User: A glutamate on one of the target's helices sits among leucines and basic residues, facing an antibody Fv. The target is a LuxR family transcriptional regulator from an Isorropodon fossajaponicum symbiont.

Target: MLFCVLLQSILFWHEIVINSRYTQDLQQDLQQANKDKKTYSKQIKIFKNELFKVLEIQFKEWSLSKSEQEVALLLLLKGLSLEEISQIRGTKEKTIRQQQASTIYQKSNLKGRHELSAYFAVKSLF

Starting Fv: VH: QVQLQQSAAELARPGASVKMSCKASGYDFTRSRMHWIKQRPGQGLEWIGYILPLIDLTEYNQKFRDKTTLTADKSSSTAYMQLSSLTSEDSAVYYCARLHGYPSGFDYWGQGTLVTVSA VL: QAVVTQESALTTSPGETVTLTCRSSTGAVTEKNYPNWVQEKPDHLFTGLIGGTSDRFPGVPARFSGSLIGDKAALTITGAQTEDEAIYFCALVYDVDPVFGGGTKLTVL

Predicted starting complex, target first:
Amino acid sequence: MLFCVLLQSILFWHEIVINSRYTQDLQQDLQQANKDKKTYSKQIKIFKNELFKVLEIQFKEWSLSKSEQEVALLLLLKGLSLEEISQIRGTKEKTIRQQQASTIYQKSNLKGRHELSAYFAVKSLF
Amino acid sequence: QVQLQQSAAELARPGASVKMSCKASGYDFTRSRMHWIKQRPGQGLEWIGYILPLIDLTEYNQKFRDKTTLTADKSSSTAYMQLSSLTSEDSAVYYCARLHGYPSGFDYWGQGTLVTVSA
Amino acid sequence: QAVVTQESALTTSPGETVTLTCRSSTGAVTEKNYPNWVQEKPDHLFTGLIGGTSDRFPGVPARFSGSLIGDKAALTITGAQTEDEAIYFCALVYDVDPVFGGGTKLTVL
């Protein structure tokens, strides 16, 4: 219980700092992109593709089905509620929470969404 | 009011590439999966793959993985499919279709883009 | 490697009830396959009819209904009309991959 509260506080502070830096970096990137818009777009796309490869490898090591992999990716995304994931997936929120998310945590041996996000440290990229 | 408007028919030679578009309107383009389906005369419907534009997540039918590239432009609500290394087997009508989140199914379809590959 | 099988053709008359079926090679069709039905009319006009086994999309006439019957998904047209002459595809989702059936040509005479 105490470790979960401390971990949540650290994750919130880390997220706030990363989000602030991301906004400033994006503004600077937009200023430079007036000169080289295609190069920045290609670099971001390359980083996204490599991240997806790393995530796919780990999800396969956890023996996640493709459906479970999609749920895991949506759980990692910043700001998505289970209701929003339900709407994107076409799956009832209860099924997401009680079956698919629980199975992901069981197969990964992680305790919940916070540990999943911390394991990859990827929430700020999306 | 949901509409999926596809680009015009393509005529191409073997070995070339074509890139077609599917412009979406009337819904949140980024949070719905956009699927691509191939129809050859007498062959029925063949699923190619999908893209979820929110995170640029793609999934491909293994048959098409080396043939097809799916992309999306969120600012214009447009999905794209590129077919490479064209052969006569690629001559078909290609559809984009939205997978509705709930109830789950293909509710809206584009009008199709005819691709003809000839020497 | 799943194969989705539909009747190749069915004939009915106006006012009659007709049922189209959709079978999976892997076993019984369940709601986890998200059975859905699509109508193709002439000139490649595709329209979604049923999603999530039994739920009509907005604007679809009430004569169209979807269900699970035994091990198969089914589309029932109660009181068929001449404009219902079309090709009907079912799709079953396996994990995230939809697989279309071969389509049923419905003739209304």

How does the Fv meet that glutamate?

Model: Numbering each chain sequentially, it is target E70, which forms a salt bridge with VH R33 and a hydrogen bond with VH Y50. All structures and outcomes here are computed, not measured. Each variant is compared with the parent, the best design so far.

User: What about VH G101->K/VL V96->I? G101 makes a backbone hydrogen bond with target G90, and V96 lies against K66, S67 and E70.

Model: It is predicted to bind worse, with no reliable placement on the target. Either larger side chain may crowd the interface.

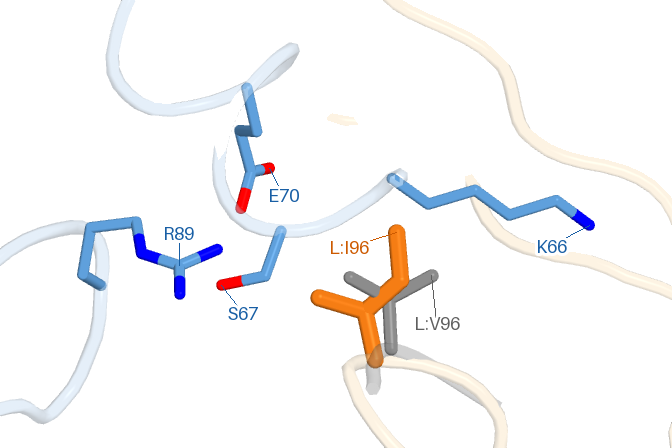
VL V96->I near target K66, S67, E70 and R89, with the old side chain gray, the new orange and the target blue. These views use one predicted model apiece and draw its polar contacts as dashes; the text counts only contacts that most of the models share.

User: And VH Y50->F/L52->Q? Y50 hydrogen-bonds to target E70, while L52 rests on I88.

Model: Computed binding drops sharply, and the pose is uncertain. Phenylalanine lacks the hydroxyl and glutamine puts a polar group beside a hydrophobic residue; either could be responsible.

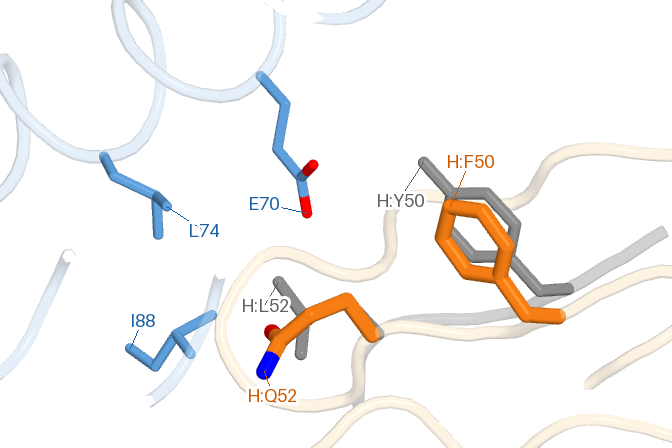
VH Y50->F/L52->Q with target E70, L74 and I88.

User: VH L54 grazes target L77, L80 and I88. VL D95 lies along S65 to S67, hydrogen-bonding to the K66 and S67 backbone. What does VH L54->P/VL D95->L do?

Model: It brings a large predicted loss, without a dependable pose. Leucine's side chain cannot accept those hydrogen bonds, and proline may distort CDR-H2.

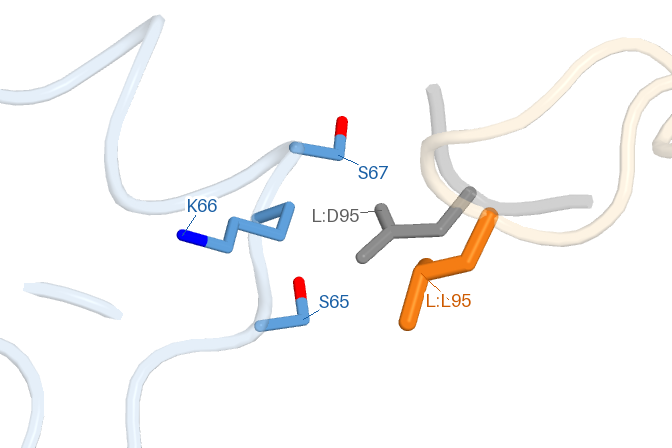
VL D95->L, overlaid on the parent's pose, beside target S65, K66 and S67.

User: VL K32 has no lasting target contact. How does K32->G fare?

Model: Predicted binding is essentially unchanged. Glycine makes no steady contact either, so the lysine seems dispensable.

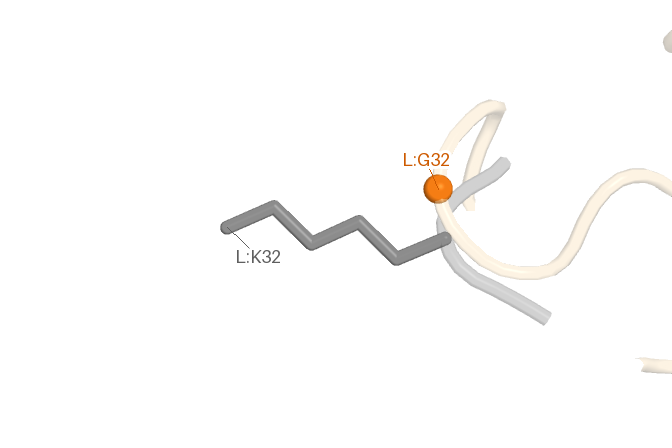
VL K32->G, with no target residue close enough to draw.

User: How about VH Y50->F/L52->S, at the positions touching target E70 and I88?

Model: This is predicted to bind much worse, with no trustworthy pose. Both Y50->F variants also put a polar residue at 52, so the lost hydroxyl and lost packing cannot be separated.

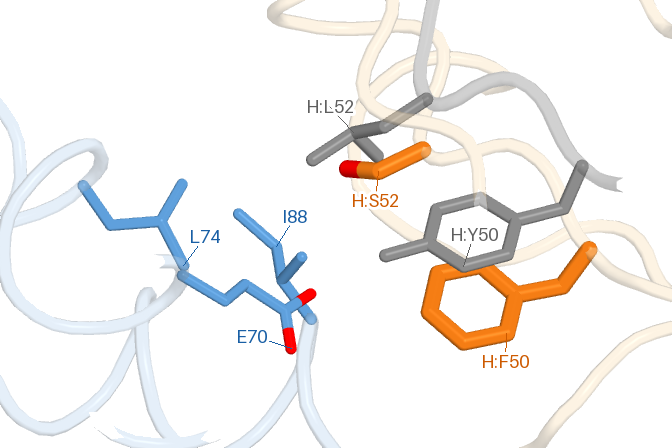
VH Y50->F/L52->S with target E70, L74 and I88.

User: What of VH L99->I, in CDR-H3? The leucine holds no steady contact with the target.

Model: Computed binding goes up, and this becomes the parent. I99 also stays off the target, but VH I55 gains packing on L73, VH G101 bonds to Q87's backbone, and VL Y34 trades its T91 hydrogen bond for packing. The branched side chain may subtly reposition the loop.

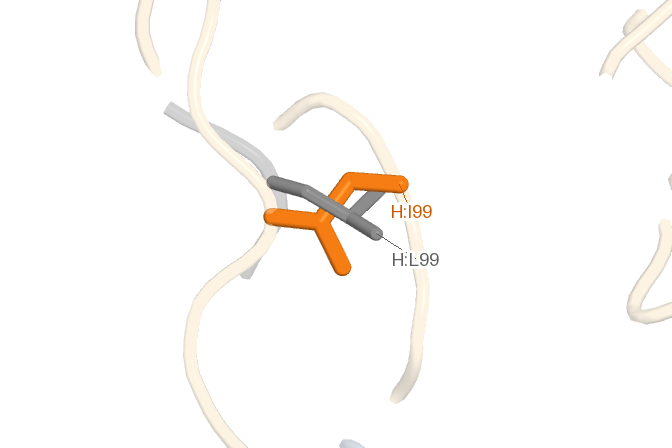
VH L99->I, with no target residue within drawing range.

User: VH R33 now hydrogen-bonds to target R89's backbone, close to its positive charge, and VH G101 bonds to Q87. What happens with R33->E/G101->T?

Model: The predicted loss is large, and no pose is convincing. Glutamate may be repelled by target E70, or threonine may not fit where glycine does.

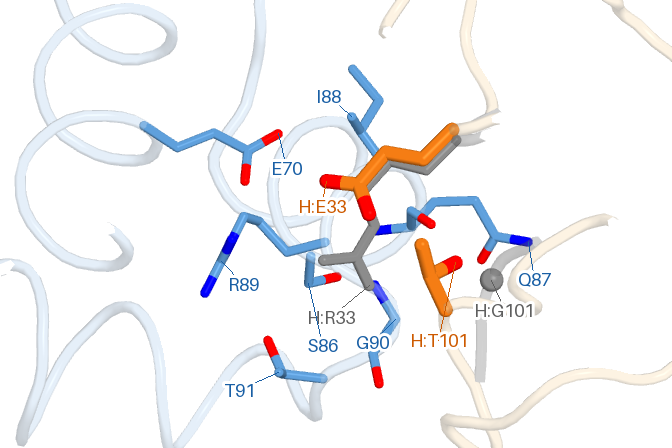
VH R33->E/G101->T, overlaid on the parent's pose, with target E70 and S86 through T91.

User: And VH R33->K/S104->Y? R33 meets target R89, and S104 packs against G90.

Model: It is predicted to bind better, so both substitutions carry forward. K33 forms a salt bridge with E70, though it remains near R89. Y104 keeps the G90 packing and adds a backbone hydrogen bond there. Either could supply the gain.

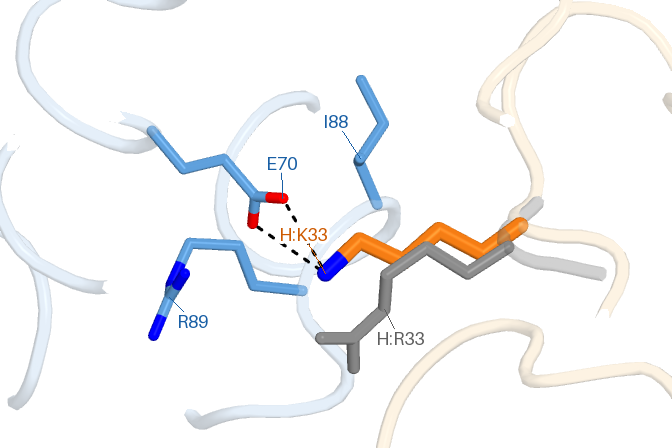
VH R33->K with target E70, I88 and R89.

User: What about VH Y50->W/L57->S? Y50 bonds to target E70, and L57 leans on L73.

Model: Computed binding goes down. W50 packs against E70 without the hydrogen bond, and S57 loses steady contact. Both changes plausibly cost something.

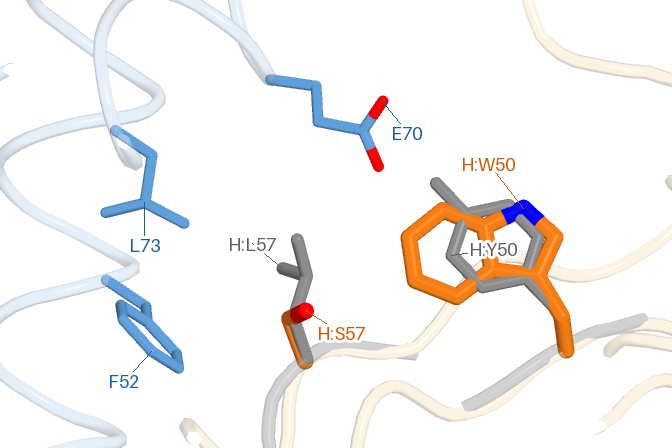
VH Y50->W/L57->S with target F52, E70 and L73.

User: And VH Y50->A/L57->V, at those same contacts?

Model: That is a predicted loss. A50 no longer reaches E70, and V57 touches F52 instead of L73. VH D56 loses its K48 salt bridge, while VL D97 gains one with K66, apparently too little to compensate.

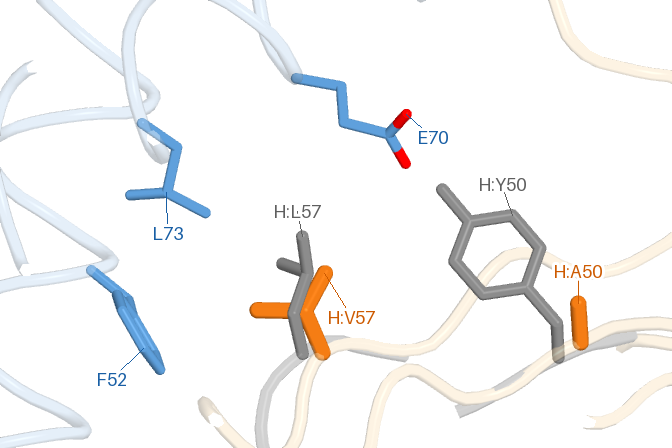
VH Y50->A/L57->V with target F52, E70 and L73.

User: VL A28 makes no regular contact with the target. What does A28->P do?

Model: Computed binding holds level, and the parent stays. Proline also remains off the interface, and CDR-L1 seems to tolerate it.

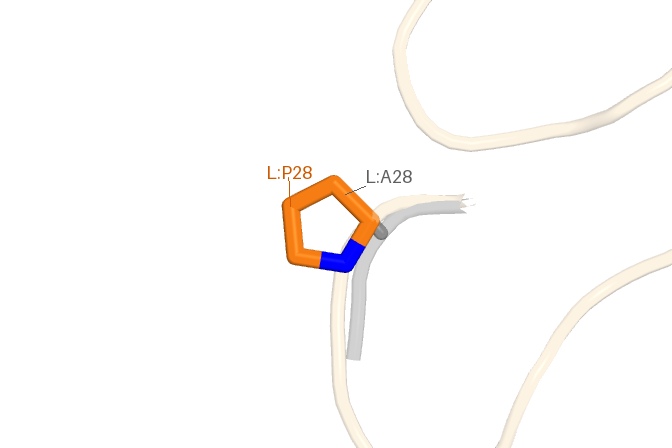
VL A28->P, with no target residue near enough to show.

User: What follows from VH H100->L/Y104->G? H100 brushes target Q87, while Y104 packs on G90 and bonds to its backbone.

Model: It is predicted to bind far worse. Both new residues only skim G90, and VH Y102 loses its packing on T91. Glycine may loosen CDR-H3, though H100->L could contribute too.

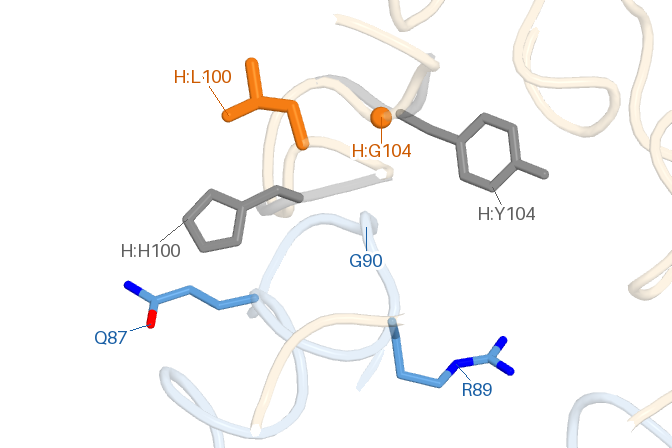
VH H100->L/Y104->G with target Q87, R89 and G90.

User: VH I55 sits against target F52, L73 and L77, and VH Y102 against T91 and K92. How does I55->M/Y102->S compare?

Model: There is no clear predicted change. M55 covers L73, L74 and L77. S102 packs on G90 and hydrogen-bonds to Q87 and T91, while VH G101 loses its Q87 bond. These exchanges may balance out.

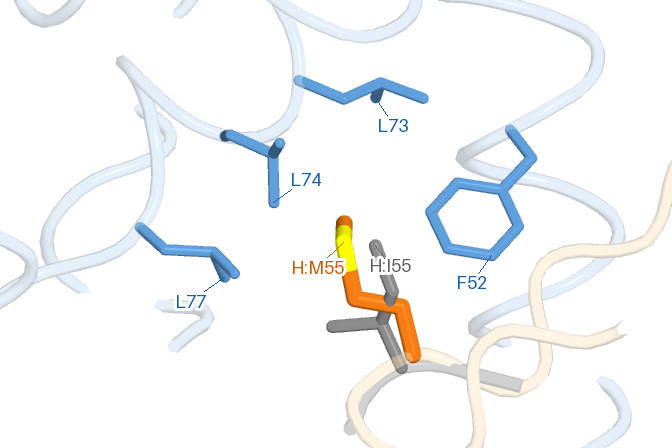
VH I55->M with target F52, L73, L74 and L77.

User: And VL D95->T/V96->E? Both original residues pack on target K66 and S67, with D95 also bonding to their backbone.

Model: Computed binding stays about the same. T95 keeps only the K66 packing. E96 retains valine's packing and forms a salt bridge with R89, but approaches E70's negative charge. VL D97 also pairs with K66, so new salt bridges may offset the lost hydrogen bonds.

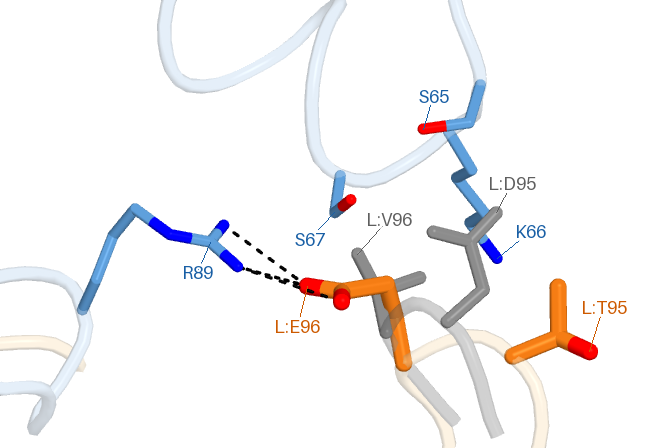
VL D95->T/V96->E with target S65, K66, S67 and R89.

User: What about VH L57->G alone, where leucine packs on target L73?

Model: The variant is predicted to bind worse. Glycine makes no steady contact. Since the serine and valine variants also lose L73, leucine's hydrophobic reach probably matters.

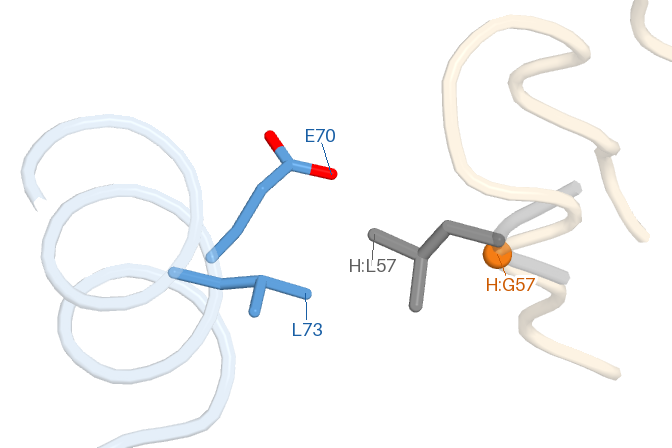
VH L57->G with target E70 and L73.

User: And VH K33->Y/VL A28->P? K33 pairs with target E70 near R89, and A28 is off the interface.

Model: This is a predicted gain and becomes the parent. Y33 hydrogen-bonds to E70 and R89 and packs on I88, while P28 remains without steady contact. Because A28->P alone is neutral, tyrosine probably deserves the credit: it engages both charged residues without repelling either.

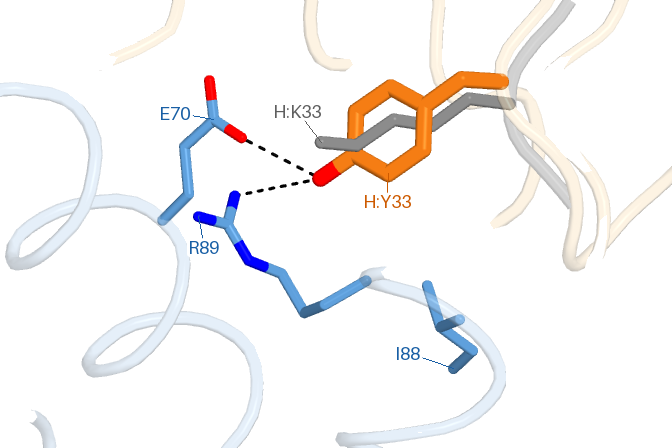
VH K33->Y with target E70, I88 and R89.

User: Which design is best overall?

Model: That one, carrying VH R33->Y/L99->I/S104->Y and VL A28->P. It is predicted to bind far better than the start, with moderate confidence in the modelled interface.

Final Fv: VH: QVQLQQSAAELARPGASVKMSCKASGYDFTRSYMHWIKQRPGQGLEWIGYILPLIDLTEYNQKFRDKTTLTADKSSSTAYMQLSSLTSEDSAVYYCARIHGYPYGFDYWGQGTLVTVSA VL: QAVVTQESALTTSPGETVTLTCRSSTGPVTEKNYPNWVQEKPDHLFTGLIGGTSDRFPGVPARFSGSLIGDKAALTITGAQTEDEAIYFCALVYDVDPVFGGGTKLTVL

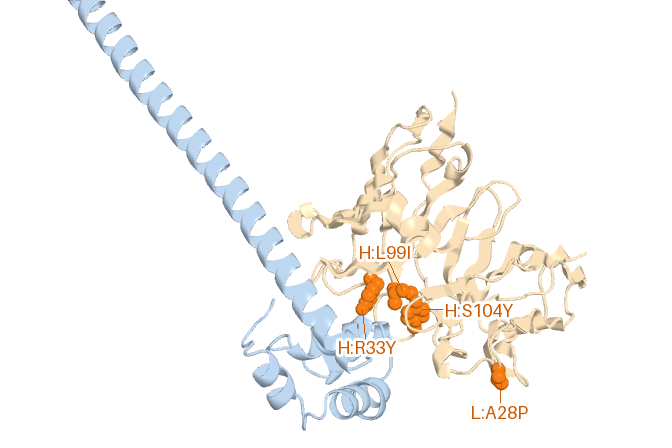
The final complex, with the target pale blue, the Fv pale orange and changed side chains as orange spheres.

User: What does this target want from a binder?

Model: Around target E70, the predictions favor neutral hydrogen-bonding aromatics: tyrosine at VH 33, which also reaches R89 and I88, and probably at VH 50, though that position never changes alone. They favor hydrophobic side chains at VH 52, 55 and 57 to cover I88, L77 and L73, flanked by salt bridges from VH R31 to E84 and VH D56 to K48.

The target's Q87 to K92 stretch suits backbone pairing with CDR-H3, through G101 and Y104, perhaps supported by I99. Target K66 and S67 accept aspartate and valine at VL 95 and 96, or threonine and glutamate.

The predictions argue against shortening VH L57. On the weaker evidence of paired substitutions, they also disfavor an acid at VH 33, replacing Y50, polar residues at VH 52, side chains at VH 101, glycine at VH 104, and proline at VH 54 with leucine at VL 95.